A glutamate on an alanine-rich helix stood out in this site on a bacterial Rrf2 family transcriptional regulator, offering a negative charge amid small nonpolar side chains. The binder was a nanobody, numbered here sequentially along its chain. Nothing was tested at the bench, so all structures and effects on binding are a model's predictions.

Target sequence: MITRKTDYAIRCVLHLAESQKDVVMLDEIARKREISKSFLAKILQTLVKAGIVQSTRGKKGGFRLAKRAADISLLDVVESIEGPVSMNICAVDKKKCGLHSTCGVHPVWVEIRADVENRLRQMNFAELAASKKAVLNNKNIAS

Starting nanobody: DVQLQASGGGSVQAGGSLRLSCVASQNIENIKLVGWYRQVPGSQRERVALIYKGEISYAGSVEGRFTISRDNAKNSIYLQMNNLKPEDSAVYYCRAVDRGSYWGQGTQVTVSS

The two are predicted to dock like this:
């Protein structure tokens, strides 16, 4: 299971990718996700530092994507929060042994980790946003 | 459902050009994501070019050489491929995303040195 911070980071970037607005205010994201402004601010600050999101200050302050949605991979967001995927993500059967001995993690686990990284790298937020559209349309039925 | 028919592949020498076409079974004006992907045997399918909400994005390896476009009146998506290199050889697939992901059948591009 991905961490709560990573889940919210992915959802924030997805929100920005879907938005028709040029700049989205923190209050909008916090309200729609029912998340404290302070926690969301920390997530967005991390994403800004990673070059995934831009912030602006002043009356029209808010957030936007720093790159085209198609140029932001799911891996980019995950690594900005969790660090490199290769670090201790797999469940440890012999994790101590793999870090300290030739027993190591089975070659299958190494290959699975690489496959996960490649799959995350190949997924971008334009594709994710486009696939989510059907859910948003269902919400508009009740208006 | 959107059905996509890809064509325009073939064999060319390095430095040559090809234009791929993809015809959709229905109007694509309201489809926010269309694109071209390619796959070499034994590798994962990779993004080549996308149009998402009017924004065009290219893989770094093809930027400046390939041009994606769409013609909503003809329900068509195009990929103009210039200055082709042997590493561009692959099966090229068009894609449209509207609630689900719809793929063309693929068209082979082979670039000889």
């Amino acid at each position: 299971m991905i961490t709560r911070k990573t889940d919210y980071a992915i959802r924030c970037v997805l929100h920005l990718a879907e938005s028709q607005k040029d700049v989205v205010m923190l209050d909008e994201i916090a309200r729609k996700r029912e998340i404290s402004k302070s926690f969301l601010a920390k997530i967005l600050q991390t994403l800004v530092k990673a070059g995934i999101v831009q912030s602006t200050r002043g009356k029209k302050g808010g957030f936007r994507l720093a790159k085209r949605a198609a140029d932001i991979s799911l891996l980019d967001v995950v690594e900005s929060i969790e660090g490199p995927v290769s670090m201790n993500i797999c469940a440890v059967d012999k994790k101590k042994c793999g870090l300290h001995s030739t027993c190591g993690v089975h070659p299958v686990w190494v290959e699975i980790r690489a496959d996960v990284e490649n799959r995350l790298r190949q997924m971008n937020f334009a594709e994710l946003a486009a696939s989510k559209k059907a859910v948003l349309n269902n919400k508009n039925i009740a208006s | 459902d959107v059905q996509l028919q890809a064509s325009g592949g073939g064999s060319v020498q390095a430095g040559g050009s090809l234009r791929l076409s993809c015809v959709a079974s229905q109007n694509i004006e309201n489809i926010k994501l269309v694109g071209w992907y390619r796959q070499v045997p034994g590798s994962q399918r990779e993004r080549v070019a996308l149009i998402y909400k009017g924004e065009i994005s290219y893989a770094g390896s093809v930027e400046g050489r390939f041009t994606i476009s769409r013609d909503n009146a003809k329900n068509s998506i195009y990929l103009q491929m210039n200055n082709l290199k042997p590493e561009d050889s692959a099966v090229y697939y068009c894609r449209a995303v509207d609630r689900g992901s719809y793929w063309g059948q693929g068209t082979q591009v082979t670039v000889s040195s």

That glutamate, the target's E127, formed a salt bridge with the binder's R95 and a hydrogen bond with its framework residue Y37. Around it, the binder's L33, L50 and V97 supplied nonpolar contact, while CDR2 reached the target's A17, S19, R68 and D71.

The first design carried S57D+R95I, and owing to these mutations the predicted complex weakened greatly relative to the start. S57 in CDR2 had hydrogen-bonded to the target's D71, and R95 in CDR3 had paired with E127. The variant could not be placed reliably. Aspartate would face a like charge and isoleucine cannot form a salt bridge, so either could have been responsible.

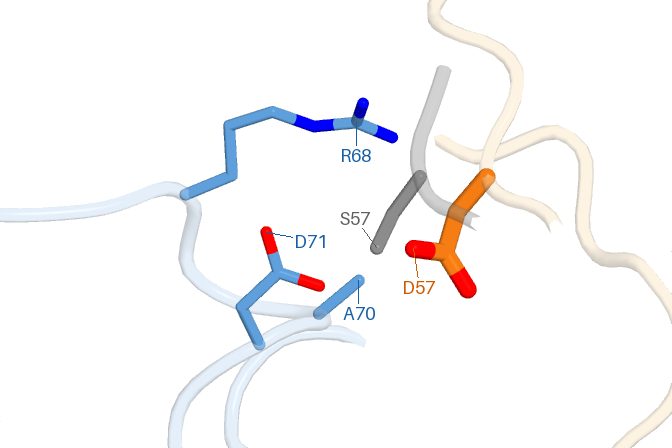
S57D near the target's R68, A70 and D71, with the old side chain gray, the new one orange and target residues blue. The close-ups each come from a single predicted structure, whose polar contacts are dashed; some don't hold up in repeat predictions, and the text doesn't count them.

What L33H+Y58R did was sharply reduce predicted binding. L33 in CDR1 had rested against the target's A126, E127 and A130, whereas Y58 in CDR2 had no regular partner. No dependable pose emerged. A polar ring may have suited the alanines poorly, though the arginine's effect could not be separated out.

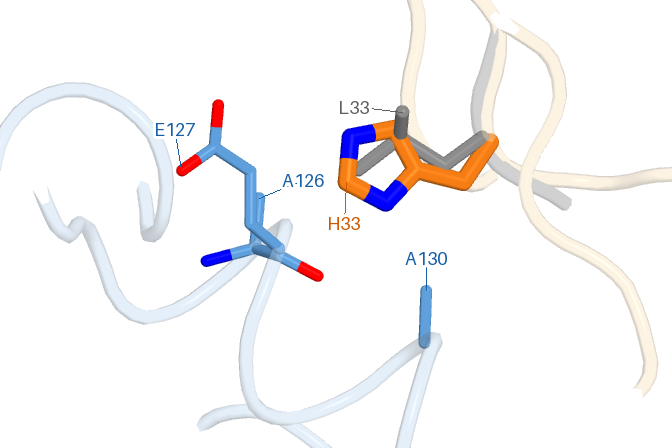
L33H laid onto the earlier pose, beside the target's A126, E127 and A130.

In this model, Y52Q appeared to leave the binder far worse at binding the target. The CDR2 tyrosine had hydrogen-bonded to the backbone of the target's A17 while lying against A69 and A126. With glutamine, the placement became uncertain. Glutamine can donate a hydrogen bond, but it probably could not replace the ring's reach and broad nonpolar face.

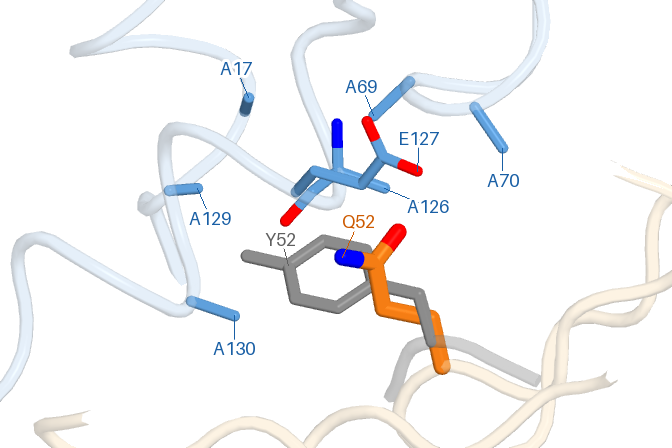
Y52Q laid onto the earlier pose, among target residues including A17, A69 and A126.

Under V97L, the modelled interface became neither stronger nor weaker. Valine in CDR3 had contacted the target's A130, but leucine met A114 and N118 in a different pose. The tie therefore did not show that leucine fitted the original site, and the starting nanobody remained the best design so far.

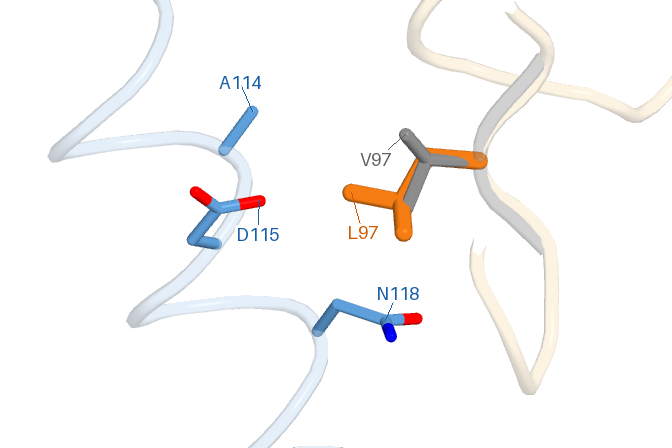
V97L with the old binder laid onto the new pose, near the target's A114, D115 and N118.

The Y52F+S57G variant's computed affinity was much lower than that of the best design so far. Each mutation removed a CDR2 hydroxyl, from side chains that had bonded to the target's A17 backbone and D71 respectively, and the model found no convincing arrangement. Keeping an aromatic ring was not enough here, although neither loss was tested alone.

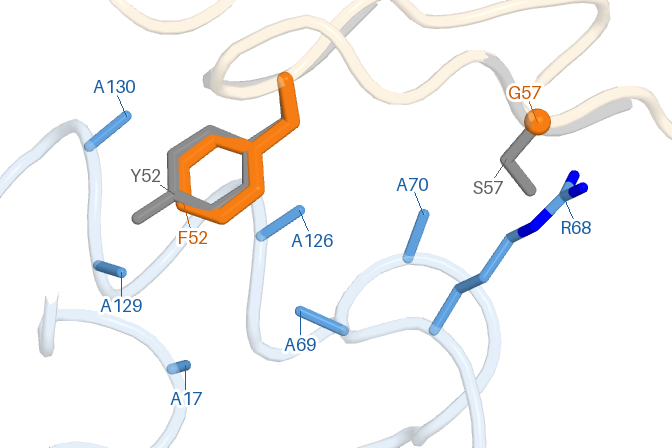
Y52F+S57G, with target residues including A17, R68, A69 and A126.

Owing to L33I, the predicted complex weakened severely. Leucine's contacts with the target's A126, E127 and A130 gave way to an unresolved pose. The two side chains match in size and are both nonpolar, so shape was the likely issue: isoleucine branches closer to the backbone, which may have disturbed the fit against the helix.

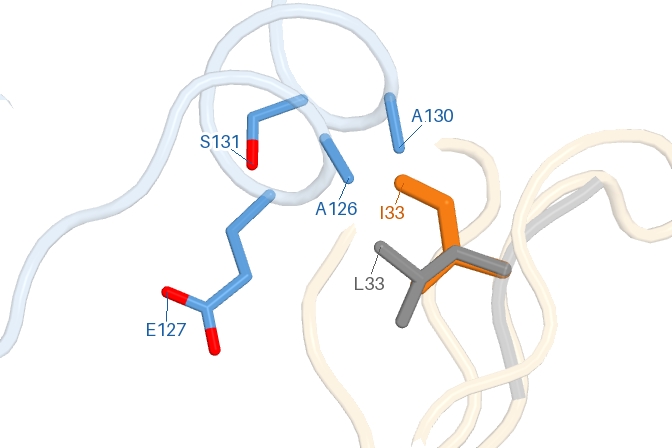
L33I laid onto the earlier pose, beside the target's A126, E127, A130 and S131.

What I56P+G100D did was boost predicted binding. In CDR2, I56 had made a backbone hydrogen bond to the target's R68, which proline only grazed. In CDR3, G100 had lacked a steady partner, and aspartate formed a salt bridge with the target's K132. The binder's L50 also gained contact with A70, and its R99 formed a backbone-to-backbone hydrogen bond with A130. The new charge pair or a stiffer CDR2 could have helped, but their shares were unknown. Both mutations were carried forward in what became the best design so far.

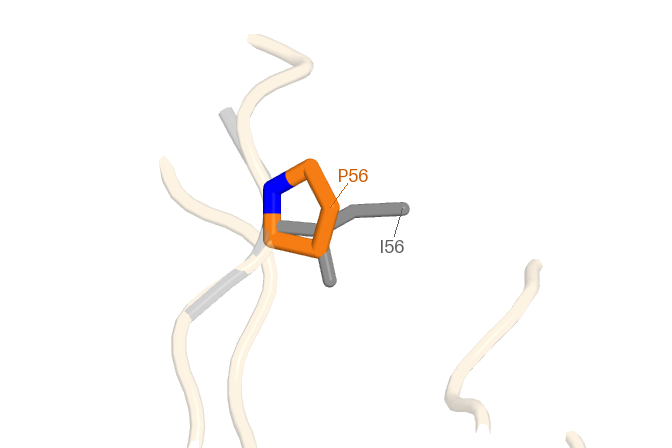
I56P, with no target residue close enough to be drawn.

In this model, K32S+Y52T appeared to make the binder much worse at binding. K32 in CDR1 had no lasting contact at this stage, while Y52 bonded to the target's A17 backbone and lay against A69, A126 and A129. The variant had no trustworthy pose. Threonine's hydroxyl sits on a much shorter side chain, making the lost tyrosine the likelier, though unproven, cause.

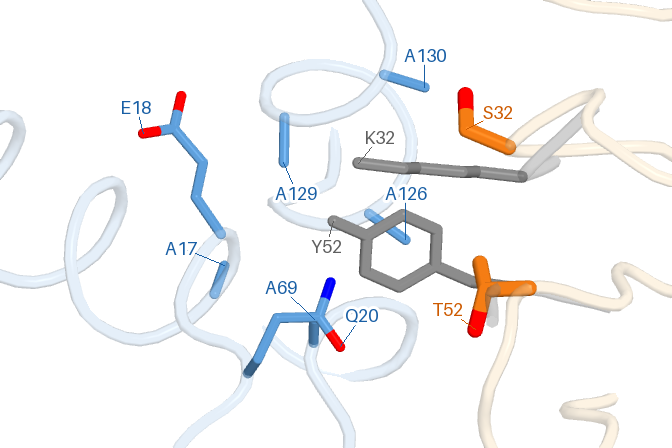
K32S+Y52T laid onto the earlier pose, with target residues including A17, A69, A126 and A129.

Under V97L, now added to I56P+G100D, the modelled interface became far weaker. Valine had again sat against the target's A130, and this time leucine yielded no clear placement. Neither leucine variant retained the original pose with any certainty, suggesting little room for a longer side chain there. The contacts did not explain why only the earlier one found an alternative.

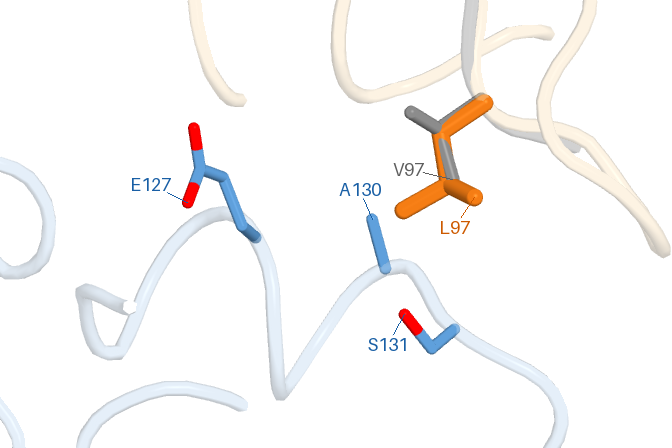
V97L laid onto the earlier pose, beside the target's E127, A130 and S131.

The L50R variant's expected affinity fell well below that of the best design so far. The CDR2 leucine had leaned on the target's A70, and with arginine the model could not settle on a complex. The target's acidic D71 and E127 were nearby, but any attraction was apparently outweighed by the cost of putting a long, charged side chain into a nonpolar contact.

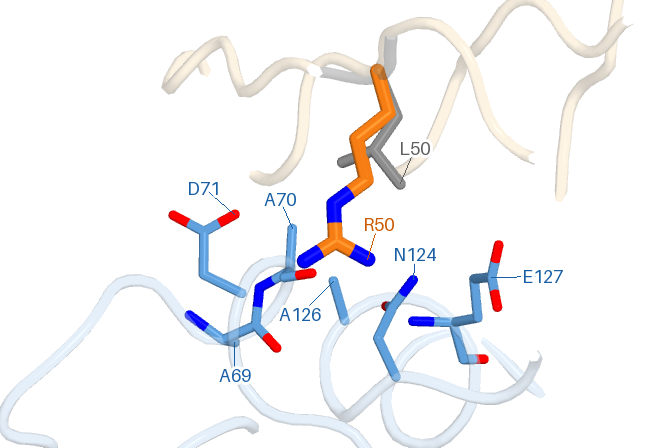
L50R laid onto the earlier pose, among target residues including A70, D71 and E127.

Owing to L33K, the predicted complex weakened drastically. Leucine had covered the target's A126, E127 and A130, whereas the lysine variant could not be positioned with confidence. A possible pairing with E127 brought no evident benefit. Together with the histidine and isoleucine variants, this suggested a need for both leucine's shape and its nonpolar character.

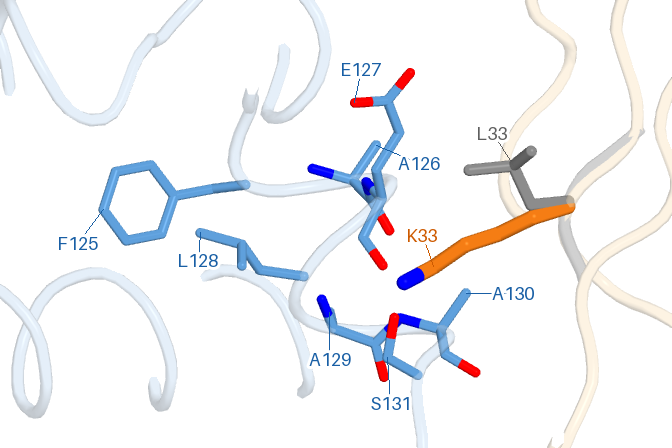
L33K laid onto the earlier pose, with target residues including A126, E127 and A130.

What L50Y+S57N did was cut predicted binding heavily. L50 had touched the target's A70 and S57 had hydrogen-bonded to D71, but the variant's binding mode was left undetermined. Both replacements were larger, so crowding along CDR2 was plausible. S57 had changed only alongside other mutations, which left its own importance uncertain.

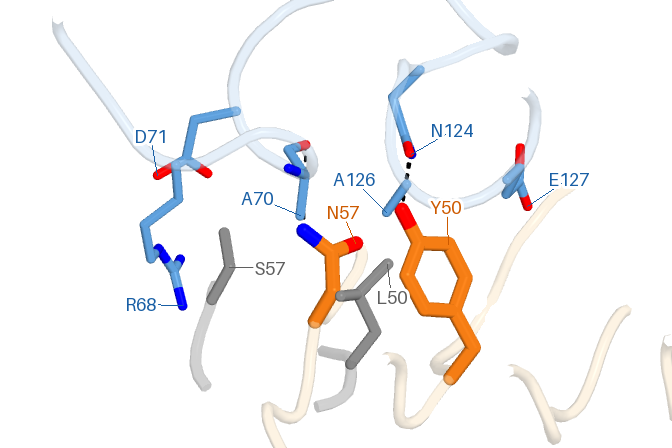
L50Y+S57N, with target residues including R68, A70, D71 and E127.

In this model, P56I+V97N appeared to leave the binder a far poorer partner for the target. Proline had brushed the target's R68, and the restored isoleucine made no consistent contact. Position 97 left A130, with asparagine only skimming the target's D115 in a different pose. A polar amide probably suited A130 less well than valine, although undoing the proline may also have contributed.

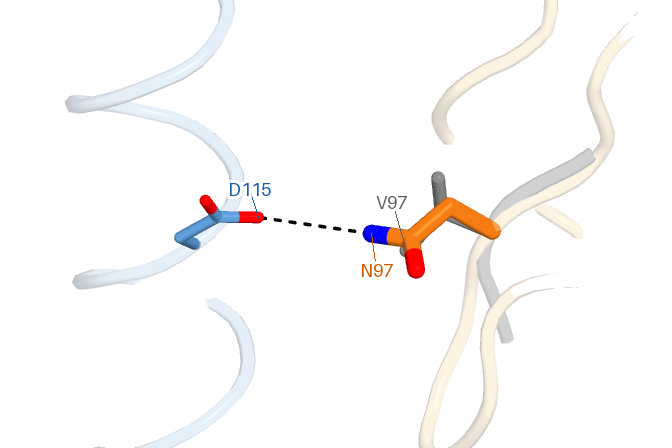
V97N with the old binder laid onto the new pose, near the target's D115.

Under R99G, the modelled interface became stronger. The CDR3 arginine had made backbone-to-backbone hydrogen bonds with the target's A130 and K132, and had also lain against K132. Glycine kept only the A130 bond, while the binder's K32 gained contact with A130. That bond needs no side chain, and removing a positive charge near the target's K132 and K133, or freeing the loop, may have outweighed the lost contacts. R99G joined I56P+G100D in the best design so far.

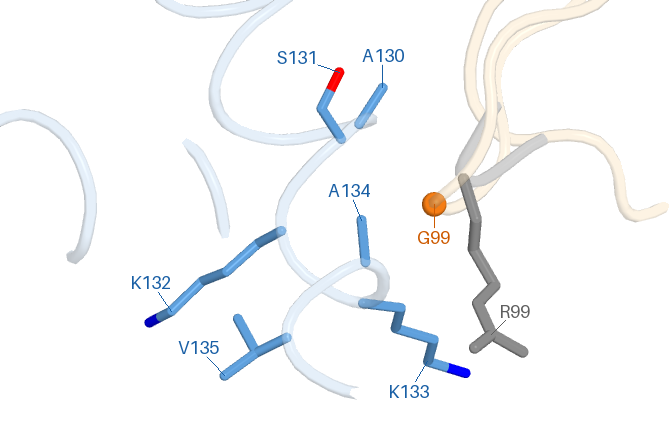
R99G beside the target's stretch from A130 to V135.

The S101D variant's computed affinity was about the same as that of the best design so far. Neither serine nor aspartate at this CDR3 position engaged the target steadily. Extra negative charge apparently offered little without a partner in reach, and the mutation was not kept.

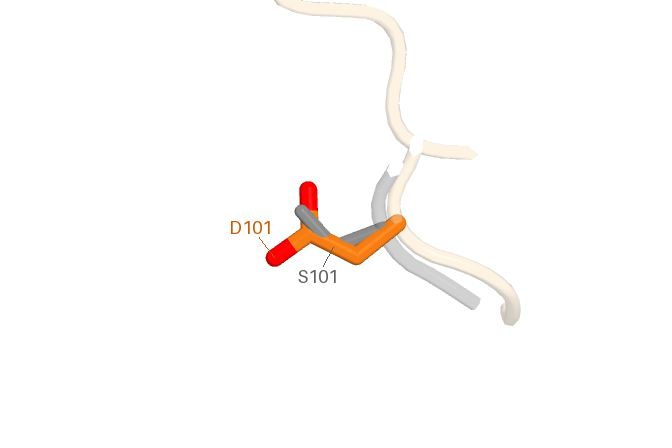
S101D, with no target residue near enough to be drawn.

Owing to V97G+D98E, the predicted complex weakened substantially. In CDR3, V97 had nestled against the target's A130 and S131, and D98 had lightly touched A130. Glycine made no stable contact, and glutamate met the target's N118 as the pose shifted. The binder's K32 and L50 also lost their contacts with A130 and A70. Removing valine may have unseated the loop, but the longer acid could have contributed too.

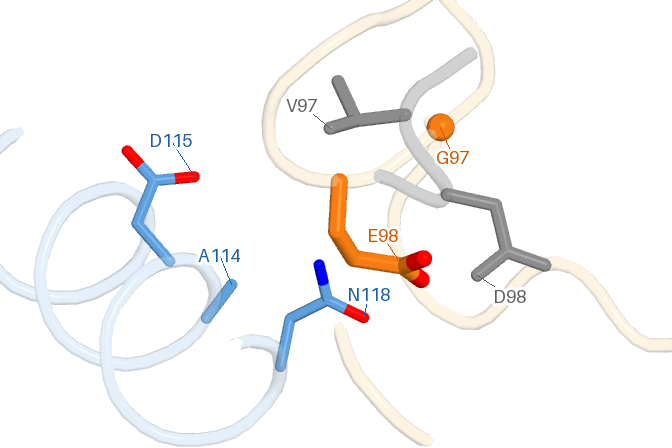
V97G+D98E with the old binder laid onto the new pose, near the target's A114, D115 and N118.

The best design overall carried I56P+R99G+G100D. It was predicted to bind far better than the start, with moderate confidence in its interface.

Final nanobody: DVQLQASGGGSVQAGGSLRLSCVASQNIENIKLVGWYRQVPGSQRERVALIYKGEPSYAGSVEGRFTISRDNAKNSIYLQMNNLKPEDSAVYYCRAVDGDSYWGQGTQVTVSS

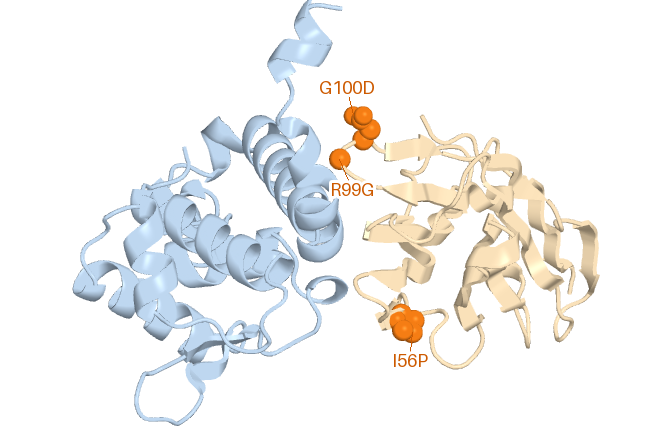
The whole final complex, with the target pale blue, the binder pale orange and side chains that differ from the start as orange spheres.

The predictions favored a binder that met the target's E127 with R95 and Y37 and covered the neighboring alanines with closely fitting side chains: leucine at 33 against A126 and A130, leucine at 50 against A70, and valine at 97 against A130 and S131. They favored tyrosine at 52, whose ring lay on the target's A69, A126 and A129 while it bonded to the A17 backbone. The binder's K53 bonded to the backbone at A17 and S19, P56 used its own backbone to bond to R68, and S57 bonded to D71. Y37 and K53 were never varied, and R95 and S57 never alone, so their support came mainly from the modelled contacts.

The gains came at the edges, from glycine in place of arginine at 99, still bonded to the target's A130 backbone, and from proline at 56 together with aspartate at 100, although the latter's salt bridge to K132 was not among the final contacts. The predictions argued against positive charge at binder positions 33 and 50, against replacing Y52, and against assuming that similar nonpolar residues were interchangeable at 33 or 97.